User: The target is a DUF7683 domain-containing protein from Flavobacterium.

Target sequence: MKPPIKIYNYVEEYHRHNDKLNREFDINEISIGVIKSFITPNLNDPELYSTYTIDQVAADKINKCLSKKISFDFDTYEYCFQRYGDYDE

Starting nanobody, numbered sequentially along the chain: QVQLQESGGGLVQAGGSLRLSCTTSGFTSSRGRISWFRQAPGEEREFVGEIKLLDDSTRYADSVKGRFTISRDNAKNTFYLQMNSLKTEDTAVYYCARYEPSGGVVVNEDNFPWGQGTQVTVSS

Folding the sequences together gives this model.
């Protein structure tokens, strides 16, 4: 299996009460290096490949870097940073 | 077009175990995740759990956490839902689906191409 050629970065919005995905927001305009200043990697995950919960502080920092702002609603939703791989085929 | 086929359902006594399979064909995506849902008669579909294709990480609904485990085989064409300590409230038709992120799109499960699913019946 080929390694992915491209990695995509998203903020994902989940309903708190039923864990269903509500919305996904492409944040690839923000480099992963900048995102690492907002979200600290776990010990064995230096590239943030696992799922990371976004708190209000990180959400505010992410929004400052986005051309199109995300309307966060932490009362209704939980938010996660997610990375996905893609093949150029 | 990605095709997903669920199998492995059946009748089981409470406390028992069952393993469901989700077999994929035409699957070439490096993006997205495989999710399991279930639906009991007269109820809305309920999220059960999912596995992310990038790193095989999983998450689960609270109602099944600790009892259900999602995995995939080495060929990466088949995904499993291992269900342990089954309860009568786990009785439902179980479905698998593939999500690919698209950014900013409101996810509406009514528009999913749901298949027939696989029936799990847990008797007391």
């Amino acid at each position: 299996m080929k390694p992915p050629i491209k990695i995509y970065n998203y903020v994902e919005e989940y309903h708190r009460h039923n864990d269903k995905l509500n919305r996904e927001f492409d944040i690839n305009e923000i480099s992963i290096g900048v995102i690492k200043s907002f979200i600290t990697p776990n010990l064995n995950d230096p590239e943030l490949y696992s799922t990371y919960t976004i708190d209000q502080v990180a959400a505010d920092k992410i929004n400052k870097c986005l051309s199109k702002k995300i309307s966060f609603d932490f009362d209704t939703y939980e938010y996660c940073f997610q990375r996905y791989g893609d093949y150029d085929e | 077009q990605v095709q997903l086929q669920e199998s492995g359902g059946g009748l089981v006594q409470a406390g028992g175990s069952l393993r469901l399979s989700c077999t994929t064909s035409g699957f070439t995506s490096s993006r997205g995740r495989i999710s399991w849902f279930r639906q009991a008669p007269g109820e809305e579909r309920e999220f059960v759990g999912e596995i992310k294709l990038l790193d095989d990480s999983t998450r689960y609904a609270d109602s099944v956490k600790g009892r259900f485990t999602i995995s995939r085989d080495n060929a990466k064409n088949t995904f499993y839902l291992q269900m342990n300590s089954l309860k009568t409230e786990d009785t439902a038709v179980y479905y698998c689906a593939r999500y690919e992120p698209s950014g900013g799109v409101v996810v509406n499960e009514d528009n999913f191409p749901w298949g027939q699913g696989t029936q799990v019946t847990v008797s007391s």

Reply: All structures and binding effects here are predicted, not measured.

User: The first candidate is G32P/R33G in CDR1. G32 grazes target Y84, while R33 hydrogen-bonds to it and forms a salt bridge with target E12. True or false: this boosts affinity.

Reply: False; predicted affinity goes down. No reliable pose emerges, but glycine cannot make arginine's salt bridge, and proline may strain the loop. The starting design remains the current lead.

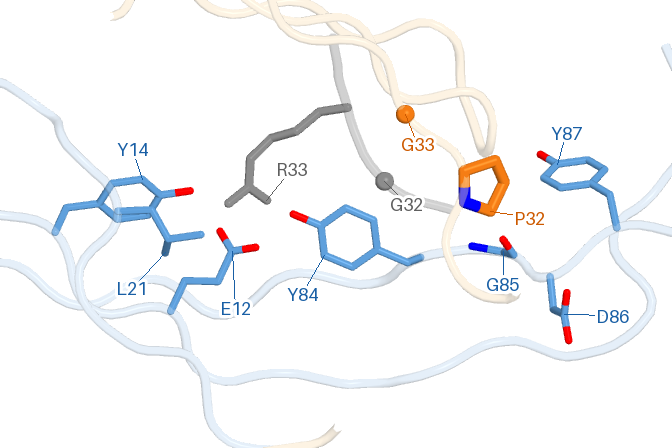
G32P/R33G near target E12 and Y84, with old side chains gray, new ones orange and target residues blue. Each close-up shows one of several predicted models, with close polar atoms joined by dashes; only those that persist from model to model count as bonds in the text.

User: In R59M/E109Y, R59 rests against target Y14 and hydrogen-bonds to the D19 backbone, and E109 forms a salt bridge with target K20. Should this keep, gain or lose binding?

Reply: It is expected to lose binding. Its placement is uncertain, though methionine cannot supply that hydrogen bond, nor tyrosine the charge. Either loss could matter.

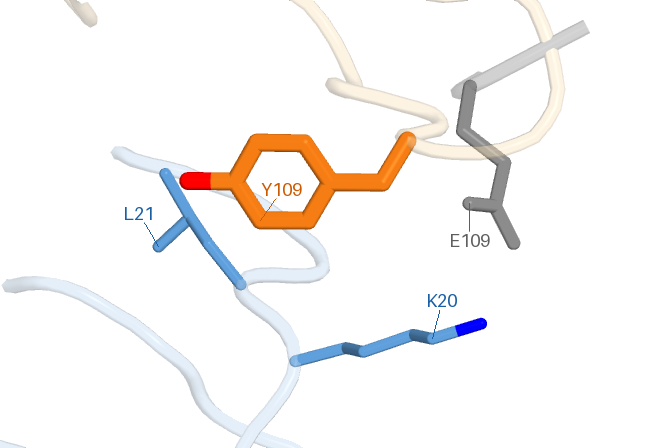
E109Y beside target K20 and L21.

User: R59H/P101A changes the same arginine and a CDR3 proline lying against target Y10 and Y84. Does it compromise binding relative to the current lead?

Reply: Yes, it compromises predicted binding. No dependable contacts can be read, but both replacements are smaller and may cover the target's tyrosines less well.

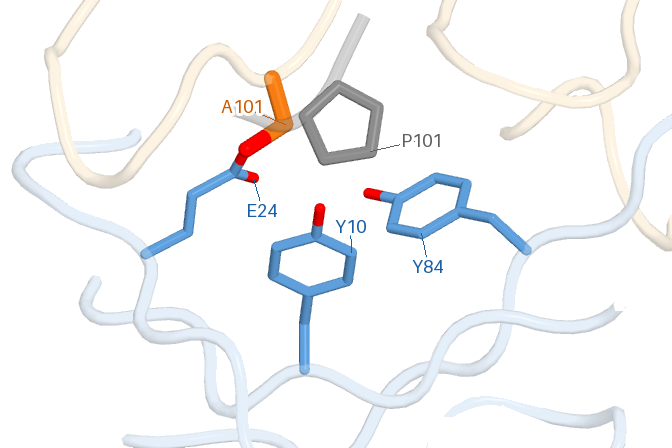
P101A near target Y10, E24 and Y84.

User: E50R/E109Y replaces E50, which brushes target Y14, and again the partner of target K20. Does it cost us any binding?

Reply: Yes, modelled binding drops. The pose is unresolved. Both candidates carrying E109Y fall behind, suggesting that the salt bridge matters, though neither isolates it.

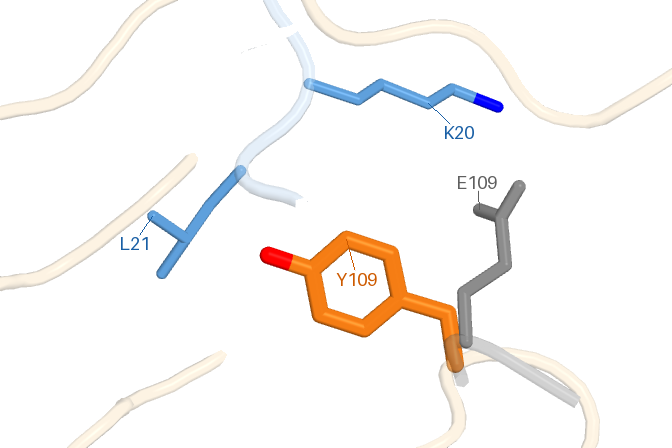
E109Y overlaid on the earlier pose, near target K20 and L21.

User: L54 nestles among target P4, Y49, R83 and Y84, and the S102 backbone hydrogen-bonds to target E24. Classify L54D/S102F as affinity-enhancing, affinity-reducing or neutral.

Reply: Affinity-reducing, by prediction. There is no trustworthy pose, but aspartate probably suits leucine's largely nonpolar contacts poorly, and phenylalanine may crowd CDR3.

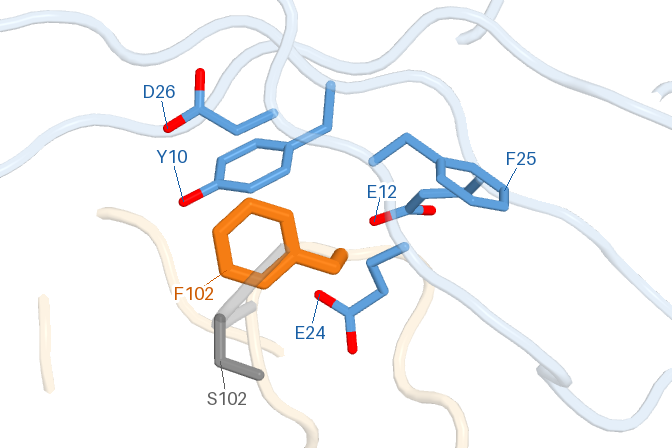
S102F overlaid on the earlier pose, near target Y10 and E24.

User: S102T/G103Y changes that serine and G103, which skims target Y10, E24 and D26. True or false: this boosts affinity.

Reply: True, predicted affinity goes up, and this becomes the current lead. T102 has no steady contact, while Y103 hydrogen-bonds to target Y10 and lies against Y10 and D26. Binder R31 and R33 gain salt bridges to target E24, although CDR1 gives up contacts with target Y8, G85 and Y87. The added aromatic surface and charge pairing may explain the gain.

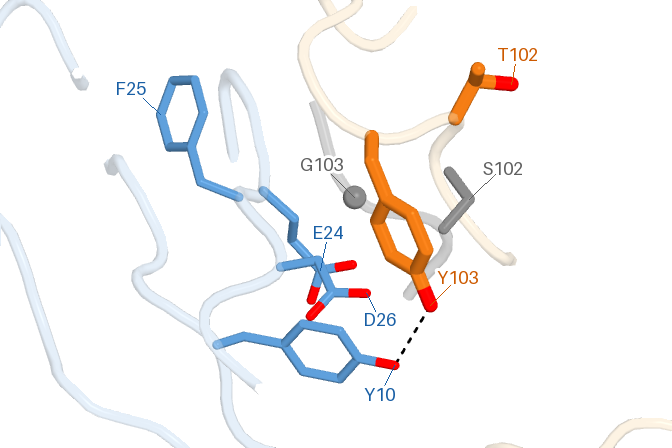
S102T/G103Y near target Y10, E24, F25 and D26.

User: D55I/R59F replaces D55, which leans on target Y49, and R59, the partner of target Y14 and D19. Should it keep, gain or lose binding?

Reply: It is expected to lose binding. Its geometry is unclear, but phenylalanine cannot hydrogen-bond to the target backbone as arginine does. Isoleucine may also fit the CDR2 turn poorly.

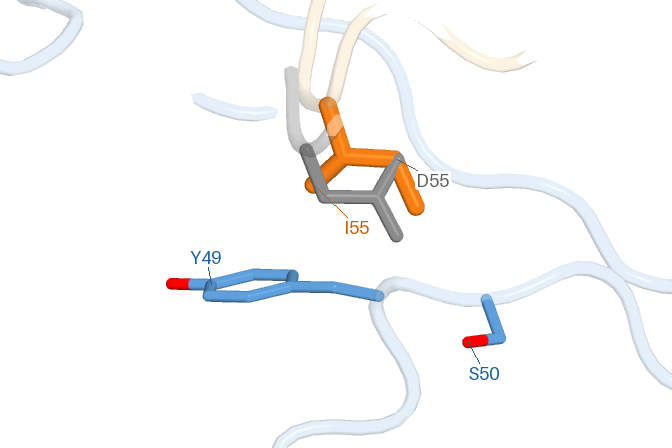
D55I beside target Y49 and S50.

User: E50 lightly touches target Y14 and Y84, and V106 sits against target R23. Does E50I/V106D compromise binding?

Reply: Yes, predicted binding falls sharply. Aspartate might seem a natural partner for target R23, but no convincing pose supports that. Losing valine's nonpolar contact or the charge at binder position 50 could be responsible.

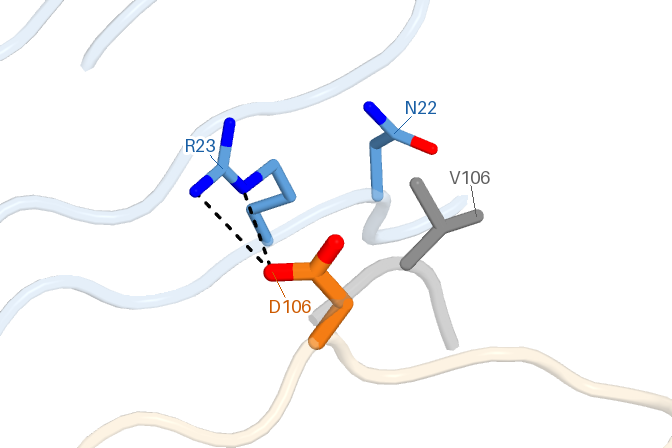
V106D beside target N22 and R23.

User: R33 now pairs with target E12 and E24 and contacts Y84. V107 lies against target L21 and N22, sharing a backbone hydrogen bond with N22. Does R33K/V107P cost us anything?

Reply: Yes, some predicted binding is lost. K33 keeps target E12 and hydrogen-bonds to Y14, but no longer pairs with E24. P107 makes no steady contact. Proline lacks the amide hydrogen used in backbone pairing, which plausibly adds to the loss.

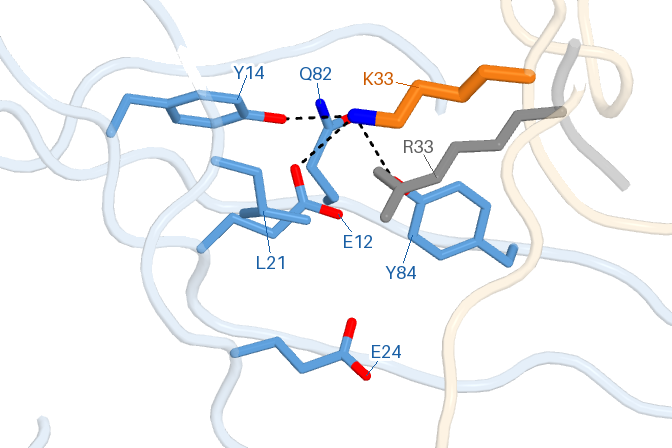
R33K among target E12, Y14, E24 and Y84.

User: Y99 grazes target L21, and P101 now rests on target L21 and E24. Classify Y99R/P101V as enhancing, reducing or neutral.

Reply: Strongly affinity-reducing, as modelled. Without a credible pose the cause is open, but replacing proline may loosen CDR3, and arginine may put charge in an unsuitable spot.

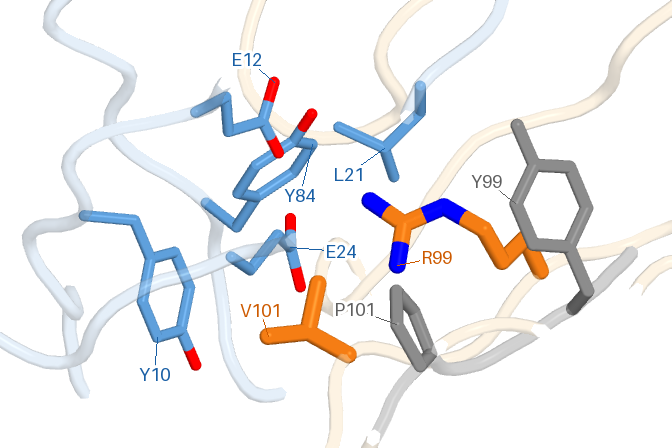
Y99R/P101V overlaid on the earlier pose, near target Y10, L21 and E24.

User: T28 brushes target E89, while L54 contacts target P4, I7, Y49, R83 and Y84. True or false: T28H/L54E boosts affinity.

Reply: False; computed affinity goes far down. The binder cannot be placed reliably. As with L54D, an acid in a largely nonpolar site is the likelier cause, though T28H may contribute.

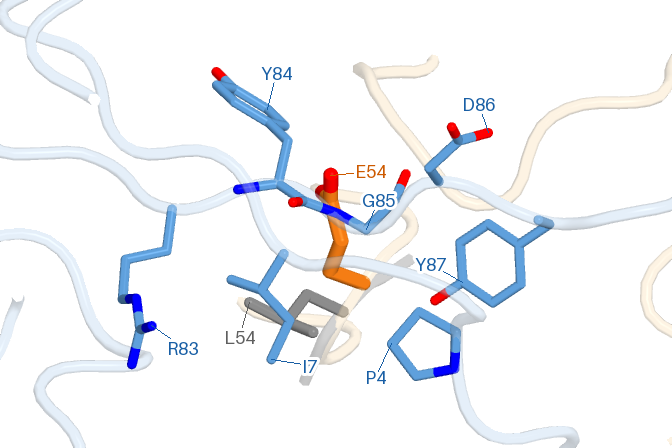
L54E overlaid on the earlier pose, near target P4, I7, R83 and Y84.

User: G32H/V107N changes G32, which skims target Y84 and G85, and the valine against target L21 and N22. Should it keep, gain or lose binding?

Reply: It is expected to lose a great deal. The new contacts are unknown, but histidine may lack room, and polar asparagine is probably a poor partner for target L21.

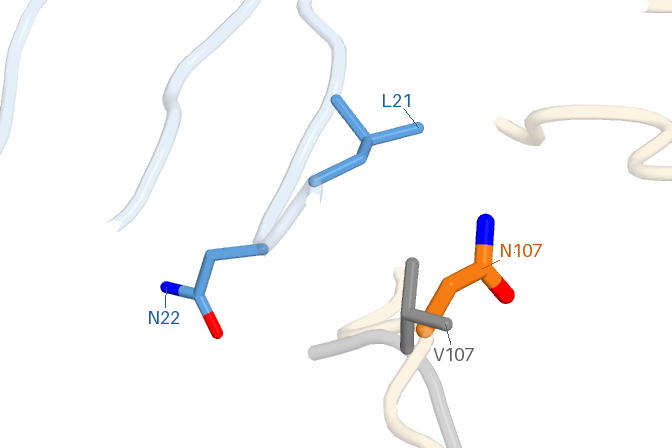
V107N beside target L21 and N22.

User: S30 touches target D86 and shares a backbone hydrogen bond with it, and V106 meets target R23. Does S30N/V106I compromise binding?

Reply: Yes, predicted binding weakens. Both mutations are mild, and with no settled pose, the contacts do not explain the result.

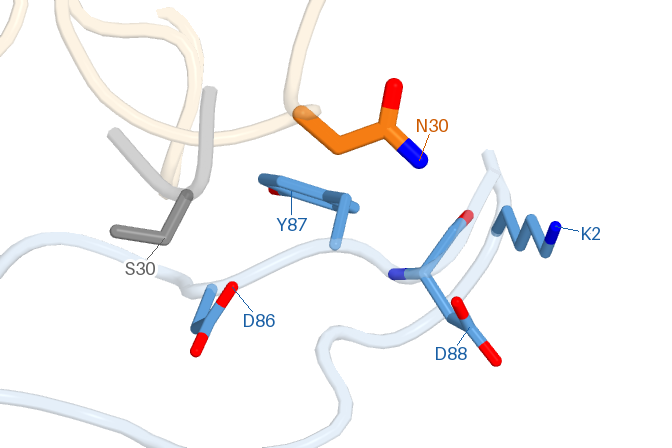
S30N overlaid on the earlier pose, near target D86 and Y87.

User: R33N/Y99K replaces the partner of target E12, E24 and Y84, plus the tyrosine grazing target L21. Does it cost us any binding?

Reply: Yes, the predicted loss is large. No clear arrangement emerges, but neutral asparagine cannot form R33's salt bridges, and lysine, like arginine, may be unwelcome at position 99.

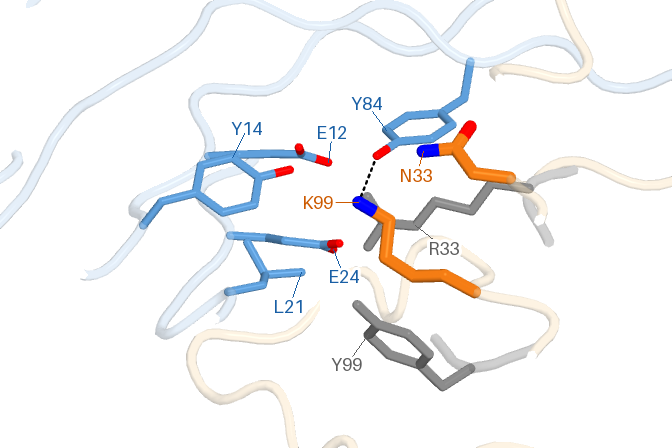
R33N/Y99K near target E12, L21, E24 and Y84.

User: T28K/R33M changes that same arginine and the threonine brushing target E89. Classify it as enhancing, reducing or neutral.

Reply: Strongly affinity-reducing, by prediction. The pose is again uncertain. Methionine is long but uncharged, suggesting that length alone does not satisfy target E12 and E24, although T28K is not tested separately.

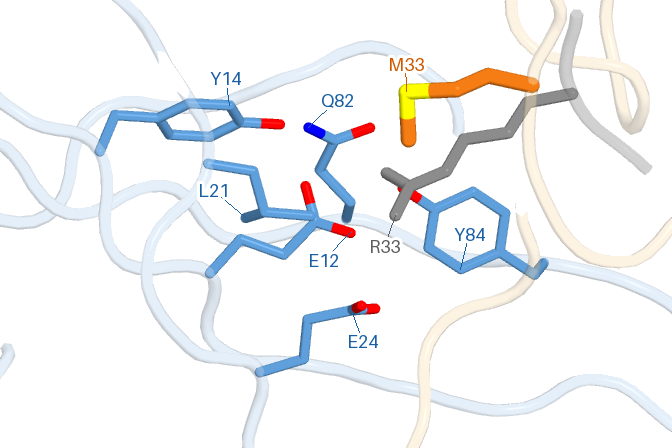
R33M among target E12, E24 and Y84.

User: S30N/D55G changes the serine bonded to the target D86 backbone and the aspartate against target Y49. True or false: this boosts affinity.

Reply: True, predicted affinity rises greatly, making this the current lead. N30 only grazes target Y87, and G55 target Y49. Binder K52 now presses against target Q82, while Y103 trades target Y10 for F25 and K68. Glycine may let the CDR2 turn settle more comfortably. Since S30N also appears in a losing pair, D55G is the likelier contributor, but that is unproven.

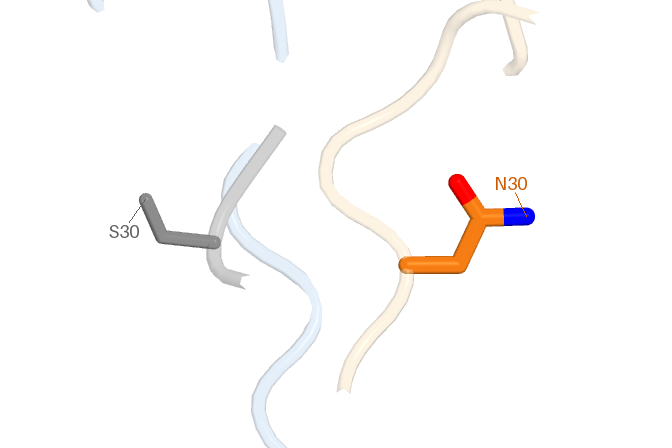
S30N with the old binder overlaid on the new pose and no target residue close enough to draw.

User: Y99 now rests on target L21, and V105 lightly touches target N22 and R23. Should Y99V/V105G keep, gain or lose binding?

Reply: It is expected to gain binding, and becomes the current lead. V99 has no steady target contact, but G105 forms a backbone-to-backbone hydrogen bond with target E24. Binder R31 also gains a salt bridge to target D86, and S57 a hydrogen bond to target T51. The smaller residues may let CDR3 align more closely with the target strand.

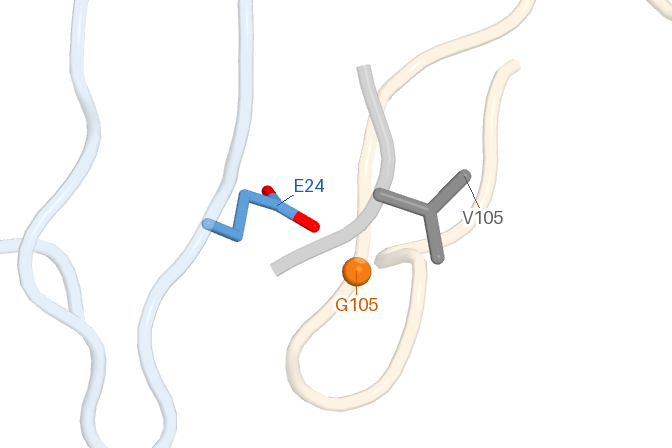
V105G beside target E24.

User: Which design is best overall, and what does this target want from a binder?

Reply: The best carries S30N/D55G/Y99V/S102T/G103Y/V105G. It has a confidently modelled interface and far better predicted binding than the start.

Final sequence: QVQLQESGGGLVQAGGSLRLSCTTSGFTSNRGRISWFRQAPGEEREFVGEIKLLGDSTRYADSVKGRFTISRDNAKNTFYLQMNSLKTEDTAVYYCARVEPTYGGVVNEDNFPWGQGTQVTVSS

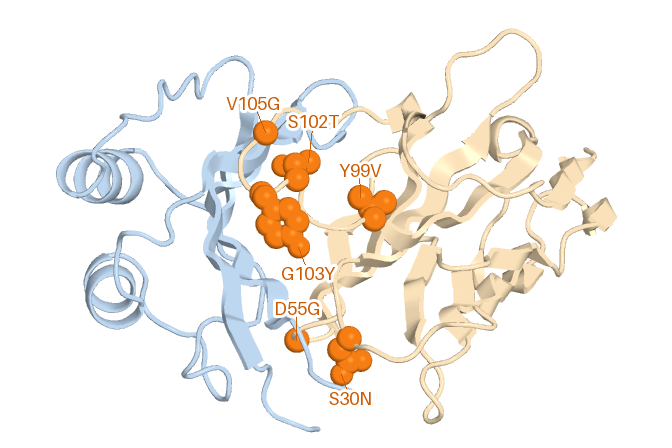
The final complex, with the target pale blue, the binder pale orange and side chains that differ from the start as orange spheres.

The predictions favor keeping the binder's charged anchors. R33 pairs with target E12 and E24 and contacts Y84, R59 reaches target Y14 and D19, and E109 pairs with target K20. Binder K52, never mutated, hydrogen-bonds to target Q82 and the Y49 and R83 backbones.

They also favor nonpolar side chains at L54, against target Y49, R83 and Y84, and at P101, against target Y10 and Y84. Binder G105, V106 and V107 follow the target from L21 to E24, combining backbone hydrogen bonds with compact nonpolar contacts.

The predicted gains come with glycine at binder positions 55 and 105, valine at 99, asparagine at 30, threonine at 102 and tyrosine at 103. In the final model, N30 lies against target Y87, T102 hydrogen-bonds to target E24, and Y103 has moved to target Y8.

The predictions disfavor replacing binder R33, R59, P101 or E109, and placing acids at 54 or 106, positive charge at 99, proline or histidine at 32, or proline or asparagine at 107. Every candidate carries a pair of mutations, so each single-position preference remains an inference.